Engineer: The target is a putative ATP-dependent zinc protease domain-containing protein from Pseudomonadota: MPARSDRLDRPLCTPGRPVADAPAKRIVGWREWVRFPELSDVMIKAKFDTGARTSALHAWDITPFEKAGEPWIAFQLHPLQRNDAERIDCQAPLHDRREVVNSGGGRELRYVILTTLRLGDAAWPIEVTLTNRDEMGFRLLVGRTAMHGRLVVDPDRSYVHGRRRKKKKKTRAAAALSRGDGGEAR

The starting minibinder is: MSKYDEKLFEIFFRRMKKYGPGMSPEEKAEYFFKVFGRDDDPILLRMLKKKYPKEYEIYMKIREENQ

Predicted structure:
């Protein structure tokens, strides 16, 4: 005959520990304008994708090189979707490099940088995989490792933390003054 | 506090140590402001104060002056 447990009167669940005084998570839209201040000051449109573990940045001319004997990577960013007139040359220390064989038997190199993501007034380092594949009209996909402990994604909102700045409102008088200085004052 | 987040901040500061020799405290503080702005992340602020106490004070002054 098994002995009866002394614990029959305990609650069905134990109360959890009190919530620590951690900073509240930021609400973000499913898409936001962000910056990488170590790479450039331009804003890039990002999709916040809870289905992706690691962040990915669409880049051109991805080229490893050495600087003072250390591994680095050069690449070009095109910040605007469907407009390639703005092109930014970037360099960063190479954080990780790995060759992966895909399901088709081809080889795929993964280059990872560590760089600071700026979202509104928040800034923190993230790992970013450089890719030469487009992600459906977004240059940057922000994954869970960048969001963990910091962000809650609201699928009904966009650009909560600001938009890429429009030029300040200009009058005809202001524009005429600017034009009047062109070329001749040099 | 995330152990992962601390690891990434440690890598950032290790790179500052490697690539920052020859920068004055004022230059380092301005770089921190360029990168982090007015961020109030407690991990950032604790690590910056511990590793770069002089630059931390300058950085905090820059933040106030650029409101």
């Amino acid at each position: 005959m098994p002995a009866r447990s002394d614990r029959l009167d305990r609650p069905l669940c134990t109360p959890g520990r009190p919530v620590a005084d951690a900073p509240a998570k930021r609400i973000v839209g499913w898409r936001e304008w962000v910056r990488f201040p170590e790479l450039s000051d331009v804003m890039i449109k990002a999709k916040f994708d809870t289905g992706a573990r690691t962040s990915a940045l669409h880049a051109w001319d991805i080229t490893p090189f050495e600087k003072a004997g250390e591994p680095w990577i050069a690449f070009q960013l095109h910040p605007l979707q469907r407009n390639d007139a703005e092109r930014i040359d970037c360099q960063a220390p190479l954080h990780d490099r790995r060759e992966v064989v895909n399901s088709g038997g081809g080889r795929e190199l993964r280059y990872v940088i560590l760089t600071t993501l700026r979202l509104g007034d928040a800034a923190w380092p993230i790992e970013v995989t450089l890719t030469n594949r487009d992600e459906m009209g977004f240059r940057l996909l922000v994954g869970r490792t960048a969001m963990h402990g910091r962000l809650v994604v609201d699928p009904d909102r966009s650009y909560v933390h600001g938009r890429r700045r429009k030029k300040k409102k200009k009058t005809r008088a202001a524009a005429a003054l600017s034009r009047g200085d062109g070329g001749e004052a040099r | 506090m995330s152990k992962y987040d601390e690891k990434l901040f440690e890598i950032f500061f290790r790179r500052m140590k490697k690539y920052g020799p020859g920068m004055s405290p004022e230059e380092k503080a301005e770089y921190f402001f360029k990168v982090f702005g007015r961020d109030d992340d407690p991990i950032l602020l604790r690590m910056l104060k511990k590793k770069y106490p002089k630059e931390y004070e300058i950085y905090m002054k820059i933040r106030e002056e650029n409101q």

Where does it sit?

Analyst: Its first two helices cover target strands carrying Leu114, Thr116 and Pro125, with Glu70, Glu127 and Arg150 offering charged partners. Every structure and outcome here comes from a prediction model, and none is measured in an assay.

Engineer: What does Ile11Phe/Phe12Leu/Lys18Tyr/Gly37Glu do?

Analyst: It is far inferior to the start by the score, with no reliable pose. The swaps alter binder residues that rest on target Leu114 and Glu38, and remove the charge that pairs with target Glu70. The start remains the working design.

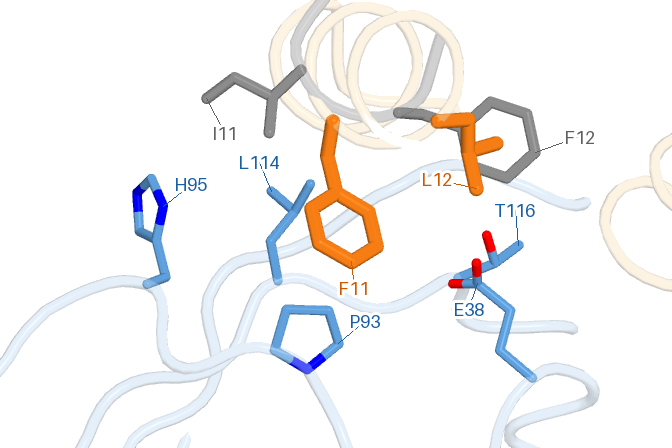
Ile11Phe/Phe12Leu overlaid on the earlier pose near target Glu38 and Leu114, with old side chains gray, new ones orange and target residues blue. Dashes in these pictures mark polar contacts in a single prediction; a bond that most other predictions lack is treated as absent in the text.

Engineer: And Ser2Asn/Tyr4Arg/Leu8Tyr/Lys34Tyr?

Analyst: This mutant is predicted to be beneficial and becomes the working design. Binder Tyr8 still covers target Leu114 and Pro125, and adds a hydrogen bond to Glu127, replacing the one from binder Tyr4. A ring with a hydroxyl plausibly suits that half-greasy, half-acidic patch. Binder Arg4 bonds to target Thr145's backbone, while binder Tyr34 and Pro21 meet the target's C-terminal tail.

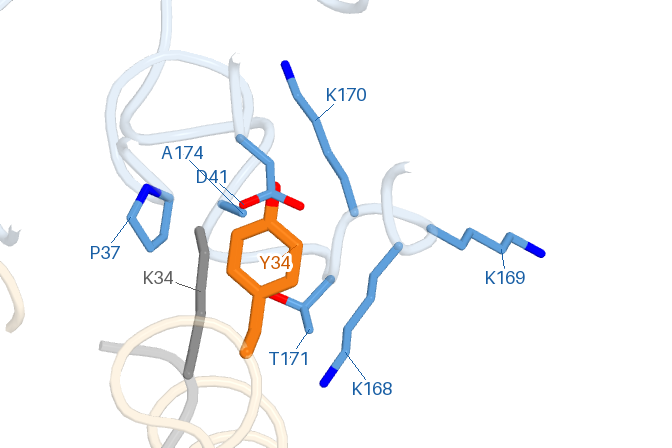
Lys34Tyr with target Pro37, Lys168, Lys170, Thr171 and Ala174.

Engineer: How about Tyr8Leu/Tyr34Lys/Arg38Phe?

Analyst: It is computed to be unfavorable. Binder Leu8 cannot hydrogen-bond to target Glu127. Binder Lys34 trades the tail for a salt bridge to target Asp41 and a backbone hydrogen bond to Arg118. Binder position 38 only grazes target Asp121 either way.

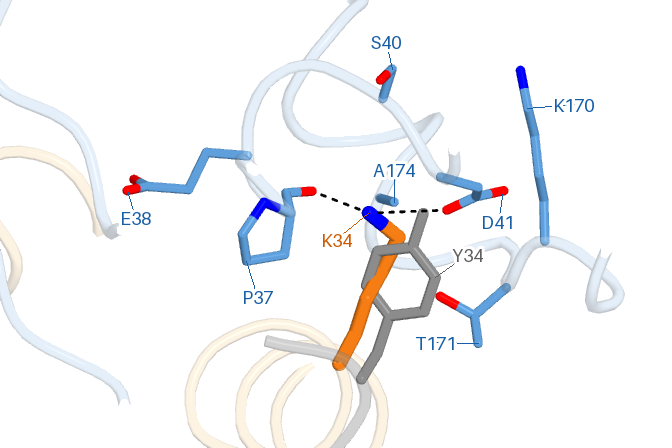
Tyr34Lys with target Pro37, Asp41, Lys170 and Thr171.

Engineer: What about Pro21Ile/Glu27Asn/Glu30Lys/Asp39Val?

Analyst: By the score, it is inferior to the working design. Binder positions 21, 27 and 30 let go of the tail, including Glu27's salt bridge to target Arg172. Binder Val39 also loses the aspartate's hydrogen bonds to the backbone of target Asp121 and Ala123. Either loss could matter.

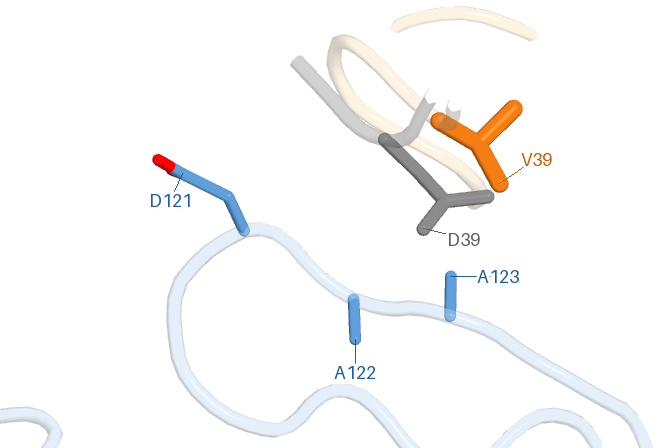
Asp39Val with target Asp121, Ala122 and Ala123.

Engineer: How does Tyr8Gln/Phe9Tyr/Tyr31Lys fare?

Analyst: It is predicted to be strongly deleterious, and its placement is uncertain. Binder Tyr8 and Phe9 normally cover target Pro125, and binder Tyr31 lies against target Ala173, Ala174 and Leu177. More polar replacements probably suit these nonpolar surfaces poorly.

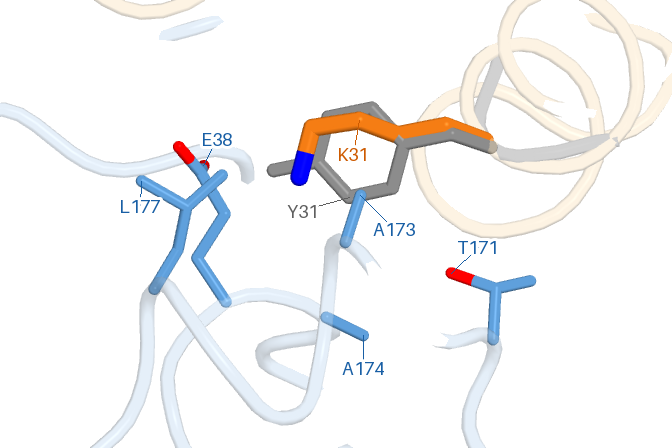
Tyr31Lys overlaid on the earlier pose, with target Ala173, Ala174 and Leu177.

Engineer: And Pro21Leu/Glu30Phe/Phe33Leu?

Analyst: The mutant is computed to be highly unfavorable, without a trustworthy pose. In the working design, binder Pro21 nestles against the tail at target Arg172, but binder Glu30 and Phe33 hardly reach the target. An effect on the binder's own fold is possible.

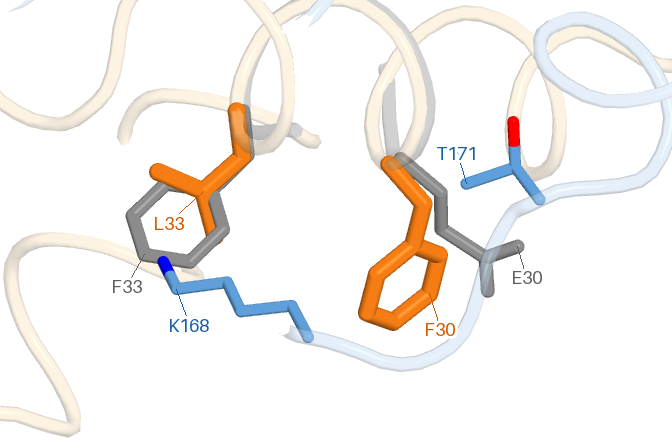
Glu30Phe/Phe33Leu overlaid on the earlier pose, with target Lys168 and Thr171.

Engineer: What comes of Asn2Arg/Asp5Glu/Glu27Arg/Tyr31Leu?

Analyst: It is much inferior by the score, and no dependable complex emerges. Binder Arg27 would face target Arg172 with like charge, and binder Leu31 offers the tail less surface than tyrosine. Binder Glu5 lengthens the acid paired with target Arg150.

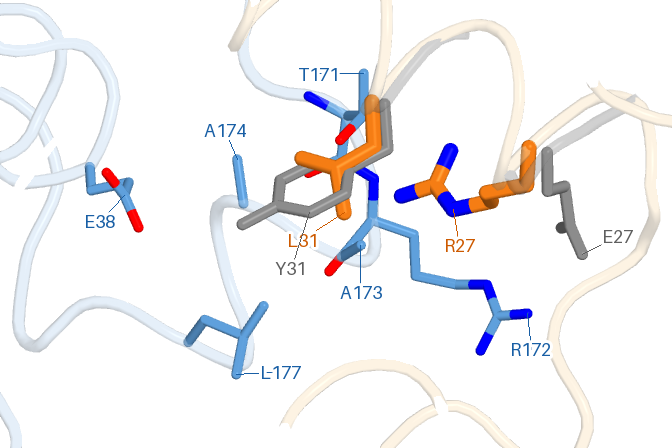
Tyr31Leu/Glu27Arg overlaid on the earlier pose, with target Arg172, Ala174 and Leu177.

Engineer: How about Ile11Arg/Glu27Gln/Glu30Asp/Tyr34Leu?

Analyst: The prediction is strongly deleterious, with the pose unresolved. Binder Arg11 would put a charge against hydrophobic target Leu114, a likely mismatch. The binder also gives up its acid opposite target Arg172 and its ring against Pro37 and the tail.

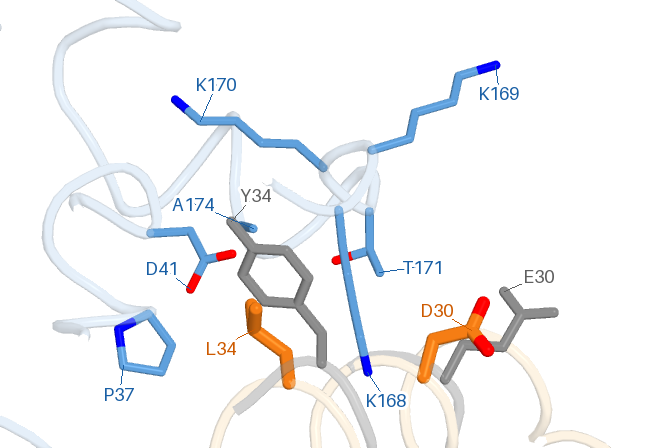
Tyr34Leu/Glu30Asp overlaid on the earlier pose, with target Pro37, Lys170 and Thr171.

Engineer: And Ser24Thr/Tyr34Lys/Asp39Ser?

Analyst: This one is superior by the score and becomes the working design. Binder Lys34 leaves the tail to pair with target Asp41 and bond through its backbone to Arg118. Binder Phe9 and Lys18 regain packing on target Trp124 and Glu70. Binder Ser39 loses the aspartate's hydrogen bonds and Thr24 makes no lasting contact, so any benefit from them is unexplained. Tyr34Lys also appears in an inferior mutant, so the accompanying swaps evidently matter.

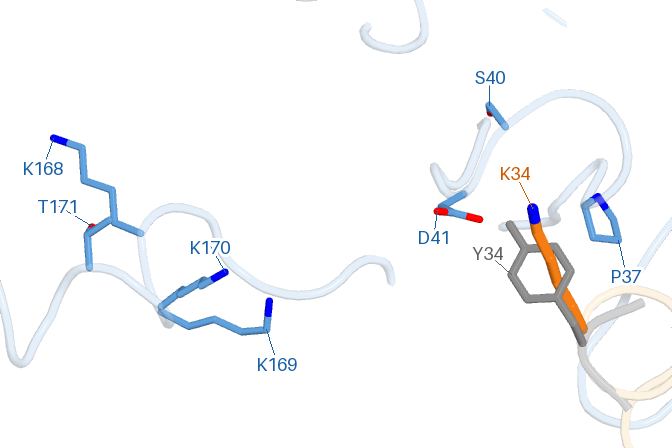
Tyr34Lys with target Pro37, Ser40, Asp41 and Lys170.

Engineer: What does Lys7Arg/Phe36Tyr/Arg38Pro do?

Analyst: It is predicted to be deleterious. Binder Tyr36 keeps the packing on target Thr116 and Ala123, Pro38 settles against target Asp121, and Arg7 stays clear of the target. Binder Phe9 loses target Trp124, but the contacts otherwise explain little.

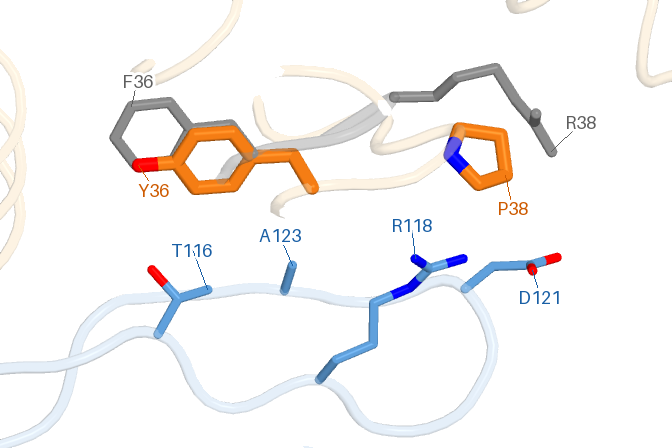
Phe36Tyr/Arg38Pro with target Thr116, Asp121 and Ala123.

Engineer: What about Asp5Glu/Tyr8Phe/Lys34Glu/Asp41Ile?

Analyst: It is computed to be very unfavorable and has no convincing pose. Both binder acids that pair with target Arg150 change, one losing its charge. Binder Phe8 lacks the hydroxyl for target Glu127, and binder Glu34 would likely repel target Asp41.

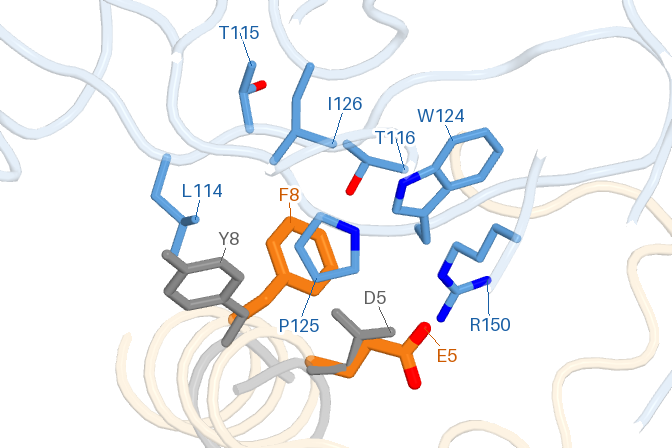
Tyr8Phe/Asp5Glu overlaid on the earlier pose, with target Leu114, Pro125 and Arg150.

Engineer: And Arg4Asp/Arg15Gln/Glu65Lys?

Analyst: By the score it is far inferior, and the binder shifts. Binder Gln15 still touches target Pro93 but loses arginine's hydrogen bond to the Leu114 backbone, perhaps for lack of reach. Binder Asp4 drops faint contacts with target Thr145 and His148, and position 65 stays out of the interface.

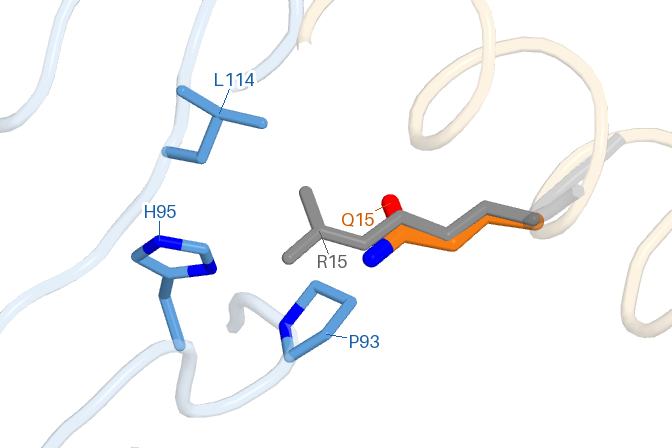
Arg15Gln with target Pro93, His95 and Leu114.

Engineer: How does Asp5Asn/Tyr8Val/Arg15Lys/Lys18His fare?

Analyst: The mutant is computed to be unfavorable. Binder Lys15 preserves the bond to target Leu114 and adds a salt bridge to Glu38. However, binder Asn5, His18 and Lys34 lack the former bridges to target Arg150, Glu70 and Asp41, respectively, and Val8 misses target Glu127. Those losses probably outweigh the gains, including Asn5's bond to target His148's backbone.

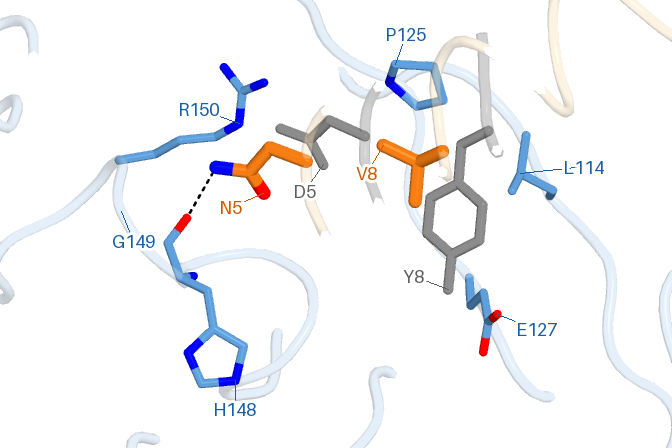
Tyr8Val/Asp5Asn with target Pro125, Glu127, His148 and Arg150.

Engineer: How about Arg4Thr/Asp5His/Arg15Phe/Phe36Trp?

Analyst: It is predicted to be severely deleterious, with no credible placement. Binder His5 offers target Arg150 no negative charge, and Phe15's ring cannot hydrogen-bond to target Leu114. Binder Trp36 may crowd target Thr116 and Ala123.

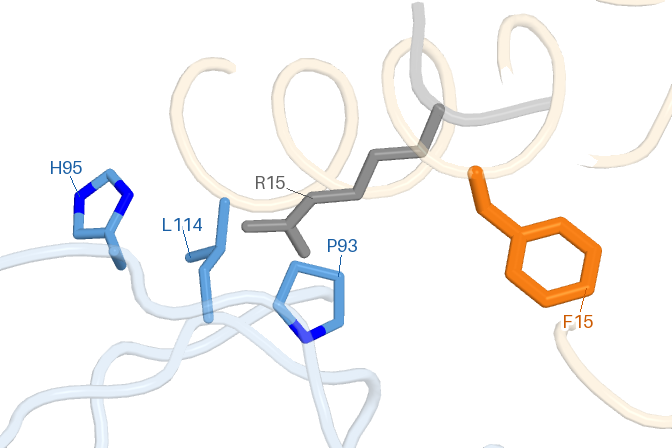
Arg15Phe overlaid on the earlier pose, with target Pro93, His95 and Leu114.

Engineer: What comes of Tyr8Leu/Ile11Tyr/Lys34Arg/Asp41Glu?

Analyst: It is far inferior by the score. Binder Tyr11 still meets target Leu114, and Glu41 still pairs with target Arg150. Binder Leu8 loses target Glu127, and Arg34, although positive, loses the bridge to target Asp41. Those changes may not account for so large a drop.

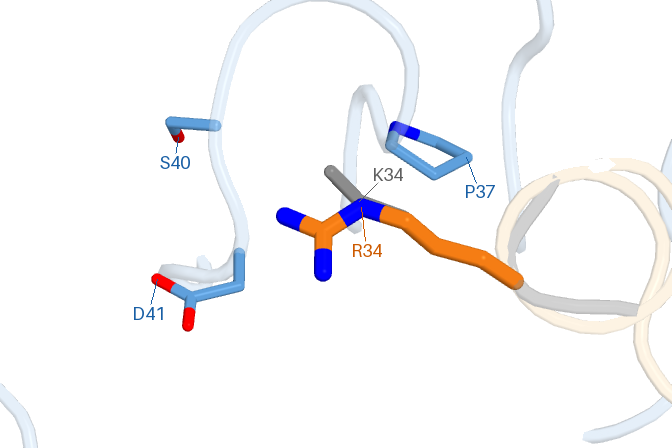
Lys34Arg with target Pro37, Ser40 and Asp41.

Engineer: And Val35Leu/Phe36Glu/Ser39Met?

Analyst: It is computed to be strongly unfavorable, with no settled pose. Binder Glu36 would replace a ring with a charge against target Thr116 and Ala123, where burial is probably costly. Binder Leu35 adds bulk beside target Glu38 and Thr116.

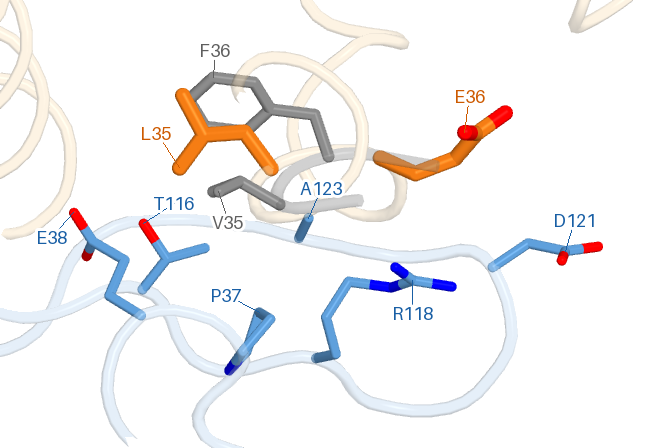
Phe36Glu/Val35Leu overlaid on the earlier pose, with target Glu38, Thr116 and Ala123.

Engineer: Which design is best overall?

Analyst: The working design, carrying Ser2Asn/Tyr4Arg/Leu8Tyr/Ser24Thr/Asp39Ser, is superior to the start by the score, and its modelled interface is confident: MNKRDEKYFEIFFRRMKKYGPGMTPEEKAEYFFKVFGRSDDPILLRMLKKKYPKEYEIYMKIREENQ

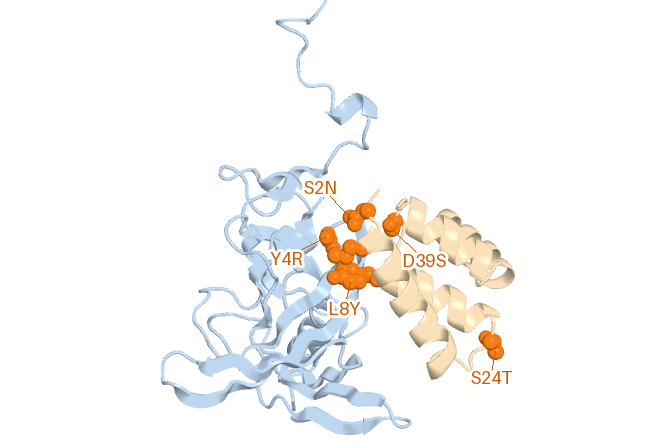
The final complex, with the target pale blue, the binder pale orange and side chains differing from the start as orange spheres.

Engineer: What does this target want from a binder?

Analyst: The predictions favor a hydrophobic center with matched polar partners around it, though no swap is tested alone. Binder Tyr8, Phe9, Ile11, Val35 and Phe36 cover target Leu114, Thr116, Ala123, Trp124 and Pro125, with Phe12 against target Glu38. Tyrosine at binder position 8 also bonds to target Glu127, and every mutant replacing it is inferior.

Around that center, the predictions favor acids at binder positions 5 and 41 for target Arg150, and lysines at 18 and 34 for target Glu70 and Asp41. A long, basic donor at binder position 15 reaches target Leu114's backbone, and binder Tyr19 bonds to target Trp72. Contacts with the target's tail appear dispensable. The predictions argue against placing charge or extra bulk in the center, and against neutralizing or reversing the binder's paired charges.